# Substitution by substitution: a minibinder against a TetR-type protein

The target was an HTH tetR-type domain-containing protein.

Target sequence: MEHTAGLRERKKAATRQAVHEAALRLTVERGFDAVTVEEVADAVGISRRTFSNYFATKEDAVLWGDERYLEELVAAFRARPPEESPWAALCTTVLDRLPESGAQEWEILVRTRLALRHPALLARQLANHAGLEASLTEAIVERCPTRDADTALDARVMASAFLVALRISMRRWIDSDLTDDPRELVVDTMNRMACPFV

Starting minibinder: SFAEIASRAVAEFFPPEPRAARILRAALRFFGERIRSPDIDDDEVLELMRRIAELLLSPEETEKFIAFLRKKLREERRR

The predicted pose of the binder on its target:
């Protein structure tokens, strides 16, 4: 039944969100190293085995919102008008998806700061970004009308530069004690990437 | 309540329309269940708020905010 399947999917999404939130909350309260998968599962009222259905590790549970945001970014980029240059399309895509509420900003900042302070989280975040780079490279190649030997290399350079620009923009915002405008930081950083180093 | 005291402290500590205040209020809502717990005391609230602020602010601004919040908590206890 169509609405029964929709209900099951909503319940899974709600449980995944609850597990993510519990992992994040416990991490802030106790420090990441002190938190166990068992404690996260207990906080949600599920078993460790059920936890594993949603996330492979506690790192994955803490970082899940970050990965979801990045996947949505790639999807939005793919939907951009095909006549836009890939770099312009990337810029518009990220500017349209910058967090604008305190809740959205809180989620991004807390995960960024936790990754900077915890080597296991940073390593996992960097691995997620490597996977995103591949997805983004494919998306850029799909927009190219002519594909030659340099197309994939150029797309990979652009995807990598874009992800570095996002990371640097976030660091600049944090270093400003959140006073600088993140929109202006993204634009400035991406403009620097578009200019040749000579 | 602790949530009300913390919310007022955020509003008073930061200049009007500051991004940090908006983000700290969102963090307060995220931890609302813990802050409203009947067994939490002032020291536990201060420690939780310190951990939150450390993720959002410089170490210097964090200590200033926590000192300000501690003062607000003491003022409420005298009433």
């Amino acid at each position: 039944m169509e609405h029964t399947a929709g209900l099951r999917e909503r319940k899974k999404a709600a449980t995944r969100q609850a597990v993510h939130e519990a992992a994040l909350r416990l991490t802030v309260e106790r420090g990441f190293d002190a938190v166990t998968v068992e404690e996260v599962a207990d906080a949600v009222g599920i078993s460790r085995r059920t936890f594993s259905n949603y996330f492979a590790t506690k790192e994955d549970a803490v970082l899940w919102g970050d990965e979801r945001y990045l996947e949505e970014l790639v999807a939005a980029f793919r939907a951009r008008p095909p006549e836009e240059s890939p770099w312009a399309a990337l810029c518009t895509t990220v500017l349209d998806r910058l967090p604008e509420s305190g809740a959205q900003e809180w989620e991004i900042l807390v995960r960024t700061r936790l990754a900077l302070r915890h080597p296991a989280l940073l390593a996992r975040q960097l691995a997620n970004h490597a996977g995103l780079e591949a997805s983004l490279t494919e998306a850029i190649v799909e927009r190219c009308p002519t594909r030659d030997a340099d197309t994939a290399l150029d797309a990979r350079v652009m995807a990598s530069a874009f992800l570095v620009a996002l990371r640097i923009s976030m660091r600049r915002w944090i270093d400003s004690d959140l006073t600088d405008d993140p929109r202006e930081l993204v634009v400035d950083t991406m403009n620097r990437m578009a200019c040749p180093f000579v | 309540s602790f949530a009300e005291i913390a919310s007022r402290a955020v509003a008073e500590f930061f200049p009007p329309e500051p991004r940090a205040a908006r983000i700290l209020r969102a963090a307060l809502r995220f931890f609302g269940e813990r802050i409203r717990s009947p067994d939490i005391d002032d020291d536990e609230v201060l420690e939780l708020m310190r951990r939150i602020a450390e993720l959002l602010l410089s170490p210097e601004e964090t200590e200033k905010f926590i000192a300000f919040l501690r003062k607000k908590l003491r003022e409420e206890r005298r009433r």

All structures and binding changes described here were predicted by computation, not observed in experiments.

## 1. p.Phe31His/p.Leu57Trp

In the model, p.Phe31His/p.Leu57Trp appeared to leave the binder better at binding the target. On binder helix 2, Phe31 had rested against the target's Arg25, Val28, Glu29 and Trp106. Histidine gave up Trp106, kept the rest and added a hydrogen bond to Glu29, so a polar ring may have suited this partly charged patch. In a binder loop, Trp57 settled against target Asp177, which leucine had only grazed. Either substitution could have helped, and both entered the baseline, the best design so far.

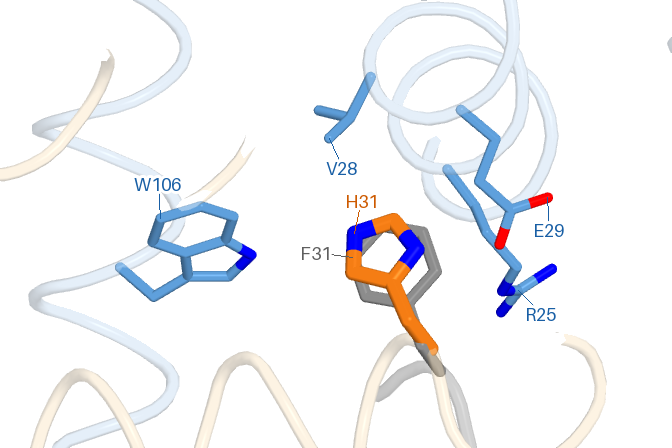
The p.Phe31His site with target Arg25, Val28, Glu29 and Trp106 in blue, the old side chain in gray and the new one in orange. Dashes in these pictures mark polar contacts in a single prediction; the description keeps to bonds found in a majority of the models.

## 2. p.Arg19Leu/p.Leu48Tyr

Next came p.Arg19Leu/p.Leu48Tyr, predicted to bind far more loosely than the baseline. Binder Arg19 had formed a salt bridge with target Glu105 and leaned on target Trp173 and Pro182, while Leu48, on binder helix 3, touched target Glu29. The variant could not be placed reliably, so both the lost charge and crowding by tyrosine remained only possible causes.

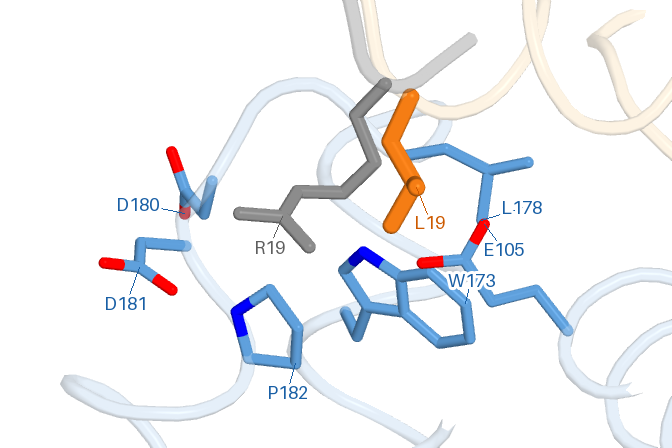
The p.Arg19Leu site with target Glu105, Trp173 and Pro182.

## 3. p.Ile23Asn/p.His31Asp

With p.Ile23Asn/p.His31Asp, computed binding deteriorated sharply relative to the baseline. Ile23, on binder helix 2, had nestled among the target's Glu105, Trp106, Leu109 and Trp173. No trustworthy complex emerged, but chemistry suggested two problems: asparagine brought a polar amide to a mostly greasy site, and aspartate put negative charge where histidine had bonded to the target's acidic Glu29.

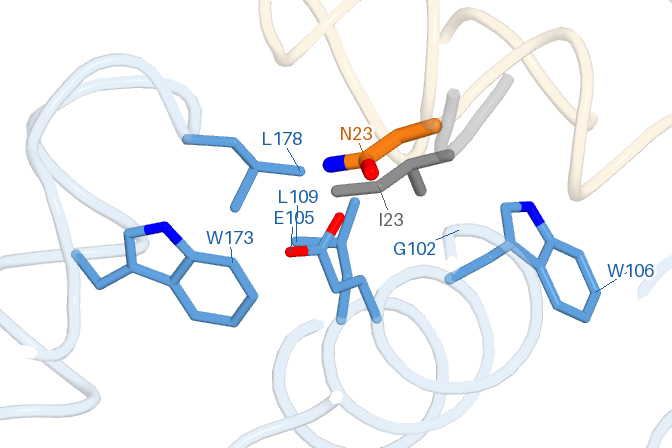
The p.Ile23Asn site with target Glu105, Trp106, Leu109 and Trp173.

## 4. p.Arg19His/p.Glu54Asp

The p.Arg19His/p.Glu54Asp variant was compared with the baseline, and its predicted binding was judged about equivalent. Binder His19 replaced the salt bridge to target Glu105 with a hydrogen bond and stayed against target Trp173 and Pro182. Binder Asp54 preserved the salt bridge to target Arg117 and added a backbone hydrogen bond. Keeping the same partners plausibly explained the tie, and neither substitution was retained.

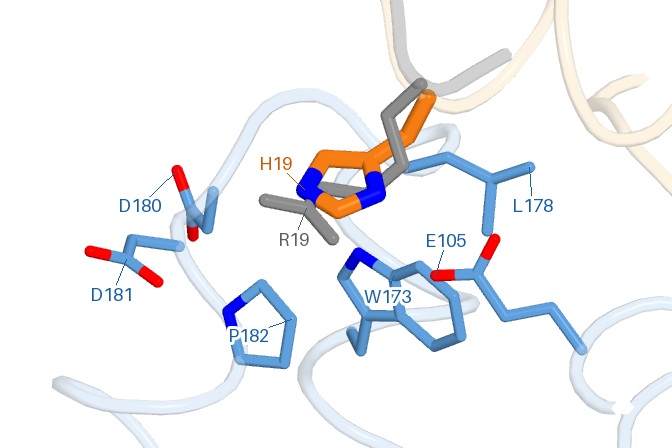
The p.Arg19His site with target Glu105, Trp173 and Pro182.

## 5. p.Ala27Pro/p.Arg34Lys/p.Glu54Gln

For the modelled complex, p.Ala27Pro/p.Arg34Lys/p.Glu54Gln was a strongly affinity-reducing change. Binder Pro27 and Lys34 still touched target Trp106 and Glu29, respectively, while neutral Gln54 traded the salt bridge with target Arg117 for a backbone hydrogen bond. Elsewhere on binder helix 2, Arg22 and Ala26 lost target Gly102, and Phe30 lost target Trp106. Proline cannot donate the backbone hydrogen bond a helix needs, so it may have distorted this stretch.

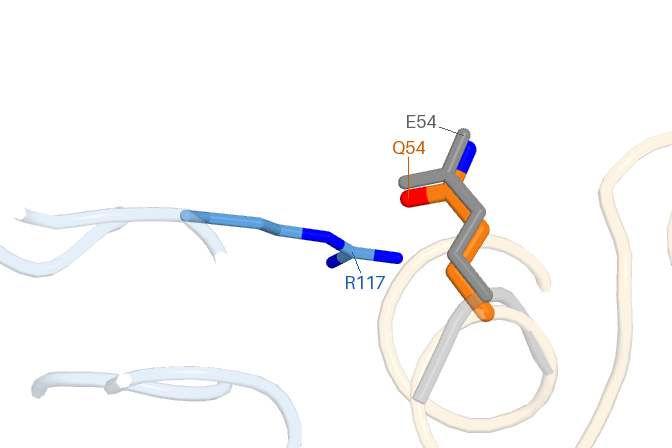
The p.Glu54Gln site with target Arg117.

## 6. p.Arg51Asn/p.Leu55Gln/p.Glu61Leu

My read of the prediction for p.Arg51Asn/p.Leu55Gln/p.Glu61Leu was a gain in affinity. Binder Asn51 stayed against target Val28 and added a hydrogen bond to its backbone. Binder Gln55 touched less than leucine had, but still met target Trp106 and Val110. On binder helix 4, Glu61 had sat near the like charge of target Asp177, and leucine replaced that probable repulsion with packing. Together these apparently outweighed the loss of binder Glu54's salt bridge to target Arg117. All three joined the baseline.

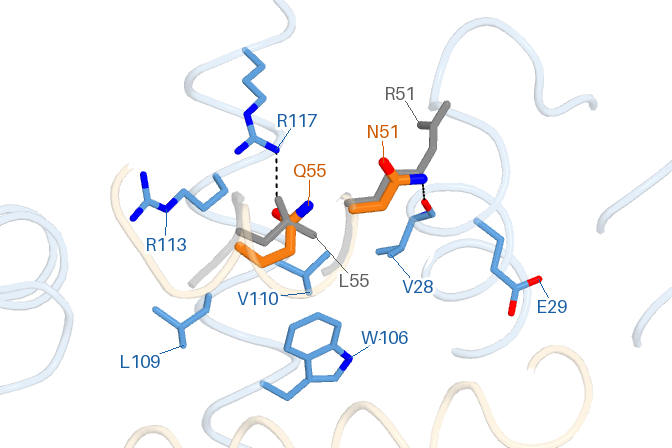
The p.Arg51Asn/p.Leu55Gln sites with target Val28, Trp106, Val110 and Arg113.

## 7. p.Ile23Asn/p.Trp57Asn

In the model, p.Ile23Asn/p.Trp57Asn left the binder much worse at binding. Binder Asn23 gained a hydrogen bond to target Glu105 but no longer reached target Leu109 or Trp173, and binder Asn57 merely brushed target Asp177. Binder Arg22 also lost its salt bridge, although Glu54 regained one. The new polar contacts seemed poor compensation for the missing nonpolar packing.

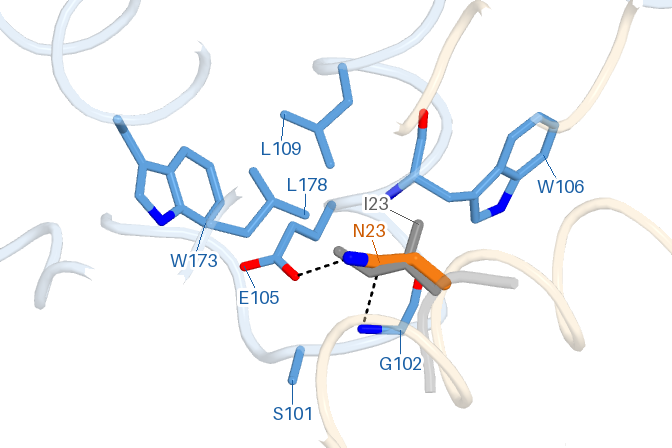
The p.Ile23Asn site with target Glu105, Trp106, Leu109 and Trp173.

## 8. p.Leu48Ala/p.Glu54Asp/p.Leu61Gly

The next candidate, p.Leu48Ala/p.Glu54Asp/p.Leu61Gly, was predicted to be a far looser binder than the baseline. Trimming the two binder leucines removed their steady contacts with target Glu29 and Asp177, and binder Asn51 lost its hydrogen bond to target Val28. Binder Asp54 kept the backbone bond to target Arg117 and had been tolerated in variant 4, making the trimmed side chains the likelier cause. Glycine may also have weakened helix 4.

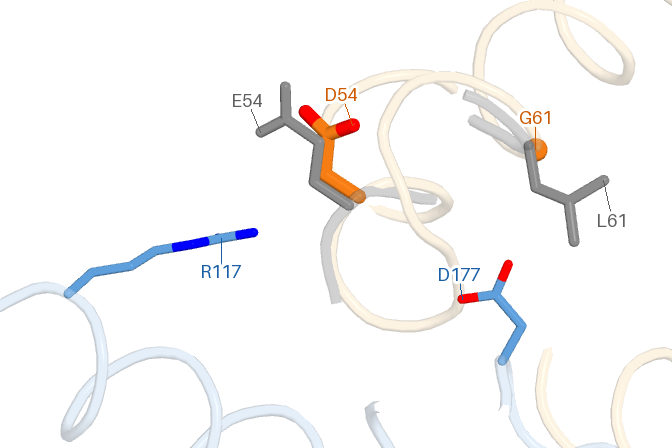
The p.Glu54Asp/p.Leu61Gly sites with target Arg117 and Asp177.

## 9. p.Arg19Met/p.Arg22Lys/p.Gln55Asp

For p.Arg19Met/p.Arg22Lys/p.Gln55Asp, predicted binding fell steeply from the baseline. Both binder arginines had paired with target Glu105, and Arg19 also with target Asp181. Binder Gln55 had lain against target Trp106 and Val110, where burying a charged aspartate could be costly. The model found no dependable arrangement for this variant, leaving that explanation untested.

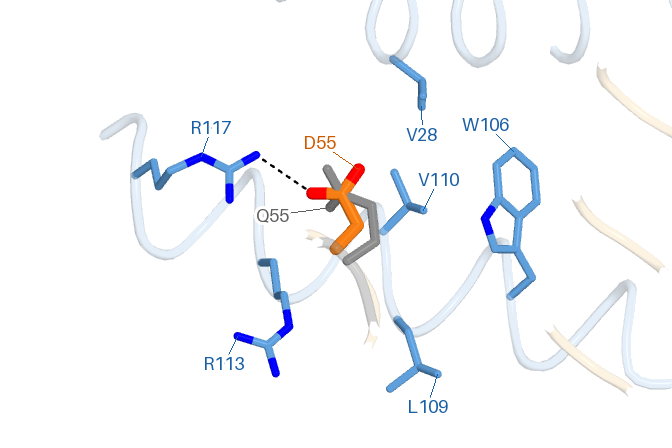
The p.Gln55Asp site with target Trp106, Val110 and Arg113.

## 10. p.Arg19Ala/p.Leu61Lys

When p.Arg19Ala/p.Leu61Lys was weighed against the baseline, its computed binding came out about the same. Binder Ala19 surrendered the salt bridges to target Glu105 and Asp181, along with the packing against target Trp173 and Pro182. Binder Lys61 only skimmed target Asp177. The contacts did not explain the tie, which suggested that Arg19 mattered less than its many partners implied. The baseline stayed unchanged.

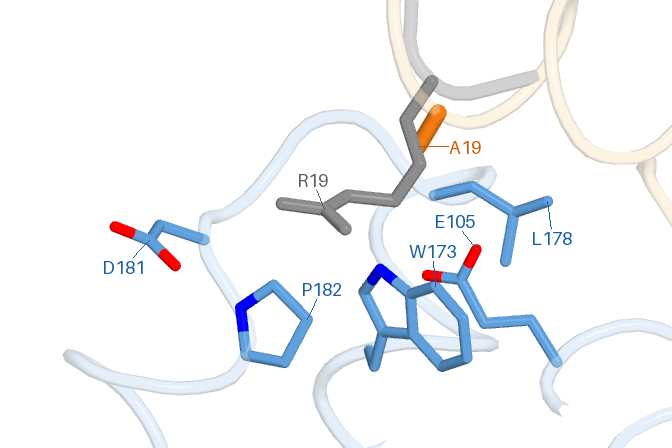
The p.Arg19Ala site with target Glu105, Trp173, Asp181 and Pro182.

## 11. p.Ala20Leu/p.Arg22Gly/p.His31Tyr

In the complex, p.Ala20Leu/p.Arg22Gly/p.His31Tyr greatly reduced predicted affinity. Binder Tyr31 still touched target Glu29 but lost the hydrogen bond and the contacts with target Arg25 and Val28. Binder Gly22 gave up the salt bridge to target Glu105, and Leu20, like alanine before it, found no lasting partner. A poorly fitting ring and a glycine-loosened helix could both have contributed.

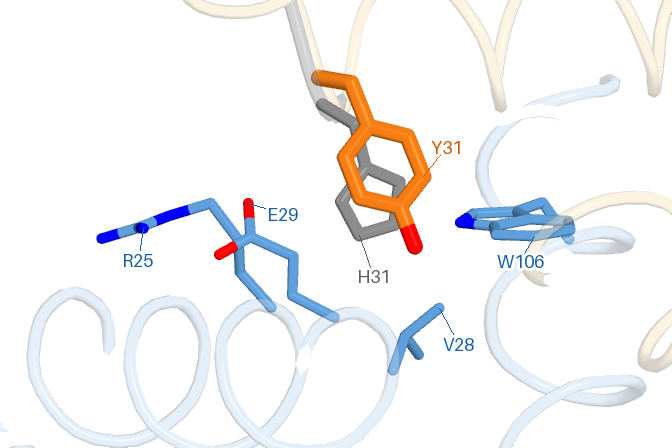
The p.His31Tyr site with target Arg25, Val28, Glu29 and Trp106.

## 12. p.Pro16Gly/p.Trp57Phe

I read p.Pro16Gly/p.Trp57Phe as a gain in modelled affinity. Where binder Trp57 had leaned on target Asp177, Phe57 lay against target Leu178, a more natural partner for a nonpolar ring, and made a backbone hydrogen bond to target Arg113. Binder Ala20 and Leu56 picked up target Leu178 and Leu109, respectively. Binder position 16 had no steady target contact before or after, so any effect was presumably indirect, perhaps through loop flexibility. Both substitutions were carried forward.

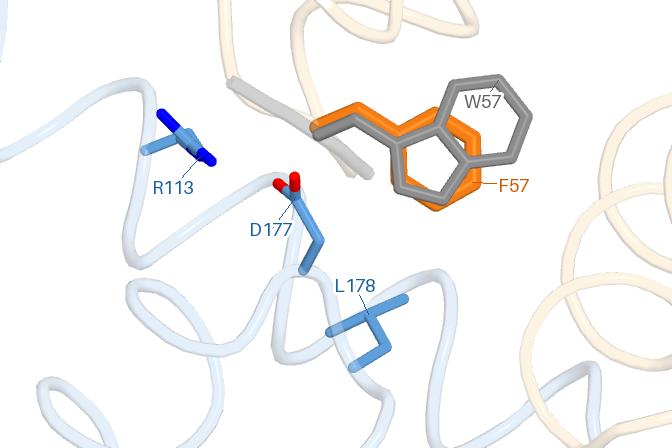
The p.Trp57Phe site with target Arg113, Asp177 and Leu178.

## 13. p.Arg22Gln/p.Ile23Met

In the model, p.Arg22Gln/p.Ile23Met appeared to make binding far worse. Binder position 22 hardly met the target in either form, while Met23 kept isoleucine's partners and added target Leu178. The losses lay elsewhere: binder Arg19's salt bridge to target Asp181, Ala20's contact with target Leu178 and Asn51's hydrogen bond to target Val28. The longer methionine may have nudged the binder out of position.

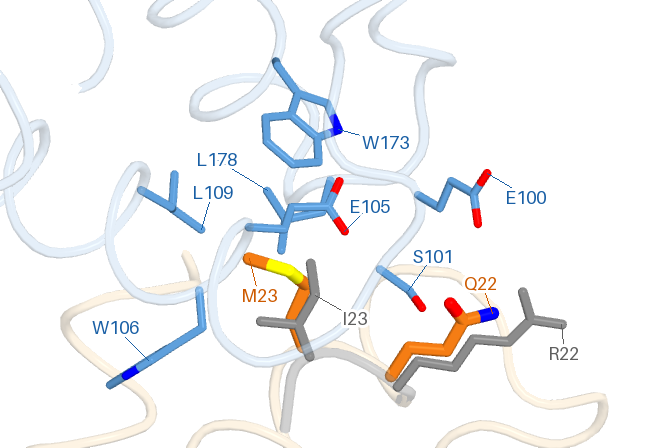
The p.Arg22Gln/p.Ile23Met sites with target Ser101, Glu105, Trp106, Trp173 and Leu178.

## 14. p.Ile23Val/p.Ala26Leu/p.Gln55Arg

Evaluating p.Ile23Val/p.Ala26Leu/p.Gln55Arg gave a binder expected to hold far more loosely than the baseline. Its placement was too uncertain to reveal new contacts. Valine may have underfilled binder Ile23's site, and leucine may have been too bulky where binder Ala26 met target Gly102 and Ala103. Binder Gln55 had hydrogen-bonded with target Arg113 and Arg117, so another arginine there risked repulsion.

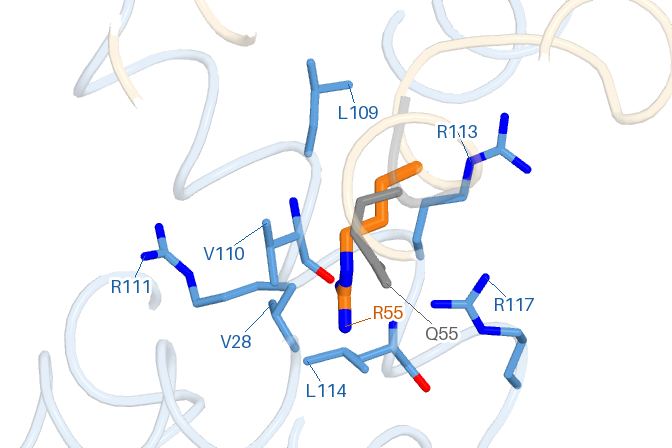
The p.Gln55Arg site, overlaid on the earlier design's pose, with target Val110, Arg113 and Arg117.

## 15. p.Ala26Ser/p.Phe30Ile/p.His31Arg

With p.Ala26Ser/p.Phe30Ile/p.His31Arg, modelled binding deteriorated severely. Binder Phe30 had spanned the target's Glu21, Leu24, Arg25 and Trp106, whereas isoleucine reached only target Ala103, which binder Ser26 no longer touched. Binder Arg31 found a salt bridge to target Glu107 but left target Arg25 and Glu29, and binder Asn51 let go of target Val28. The new ion pair apparently could not replace the broad contact along that target helix.

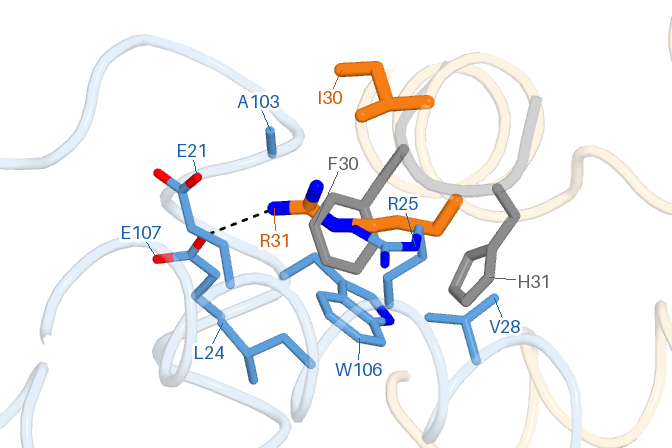
The p.Phe30Ile/p.His31Arg sites with target Leu24, Arg25, Val28, Ala103, Trp106 and Glu107.

## 16. p.Phe30Tyr/p.Ile52Gln/p.Ser58Asp

The p.Phe30Tyr/p.Ile52Gln/p.Ser58Asp variant was set against the baseline, and its predicted binding was judged far worse. No convincing bound structure resulted, and each substitution was suspect. Tyrosine added a hydroxyl to binder Phe30's well-packed ring, glutamine brought polarity to where binder Ile52 met target Trp106, and aspartate put a like charge where binder Ser58 had hydrogen-bonded to target Asp177.

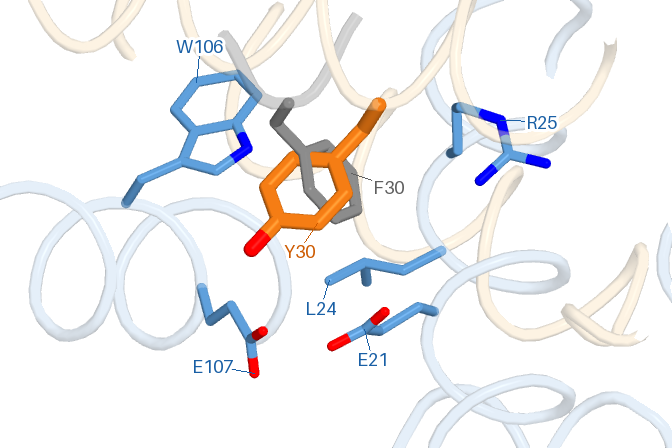
The p.Phe30Tyr site, overlaid on the earlier design's pose, with target Glu21, Leu24, Arg25 and Trp106.

## 17. p.Ile23Met/p.Ala27Met

For the computed complex, p.Ile23Met/p.Ala27Met was an affinity-reducing change. Binder Met23 retained isoleucine's partners, and Met27 reached beyond target Trp106 to target Val110. As in variant 13, however, binder Arg19 lost its salt bridge to target Asp181 and binder Asn51 its hydrogen bond to target Val28. Longer side chains again seemed to disturb the surrounding fit, although p.Ile23Met was never tested alone.

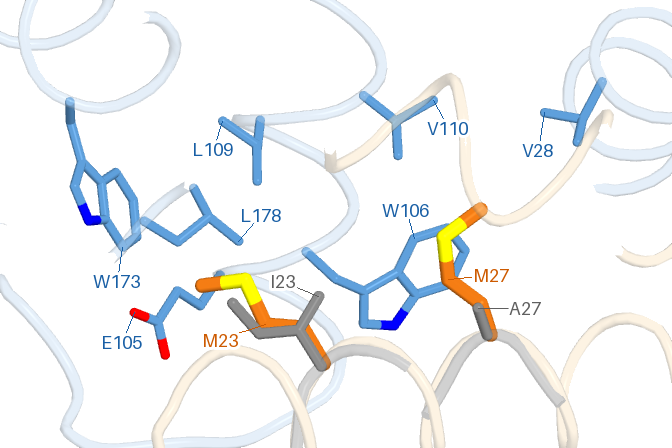
The p.Ile23Met/p.Ala27Met sites with target Trp106, Leu109, Val110 and Trp173.

## What this target wants from a binder

The best design was variant 12, predicted to bind far better than the start. It carried p.Pro16Gly/p.Phe31His/p.Arg51Asn/p.Leu55Gln/p.Leu57Phe/p.Glu61Leu.

Final sequence: SFAEIASRAVAEFFPGEPRAARILRAALRFHGERIRSPDIDDDEVLELMRNIAEQLFSPELTEKFIAFLRKKLREERRR

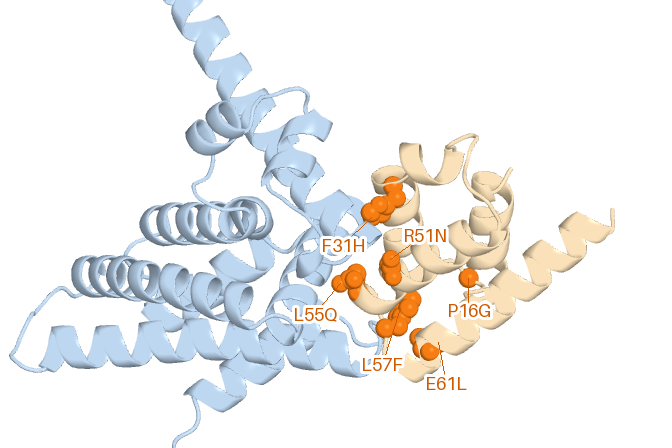
The whole final complex, with the target in pale blue, the binder in pale orange and side chains that differ from the start as orange spheres.

Because substitutions always came in groups, preferences at single positions remained inferences. The predictions favored a closely fitted nonpolar core around target Trp106, built from binder Ile23, Ala27, Phe30, Ile52 and Leu56, with a small Ala26 alongside. Every variant that replaced Ile23 or Phe30 fared worse.

Around that core, they favored compact hydrogen-bonding side chains: binder His31 for target Glu29, Asn51 for the backbone of target Val28, Gln55 for target Arg117 and Ser58 for target Asp177. At the edges, they favored nonpolar packing from binder Leu48, Phe57 and Leu61. Binder Arg19 seemed dispensable, and lysine at binder position 61 was tolerated in one combination.

The predictions argued against polar or longer side chains in the core, proline or glycine within the contacting helices, either charge at binder positions 31 and 55, and acidic residues facing target Asp177.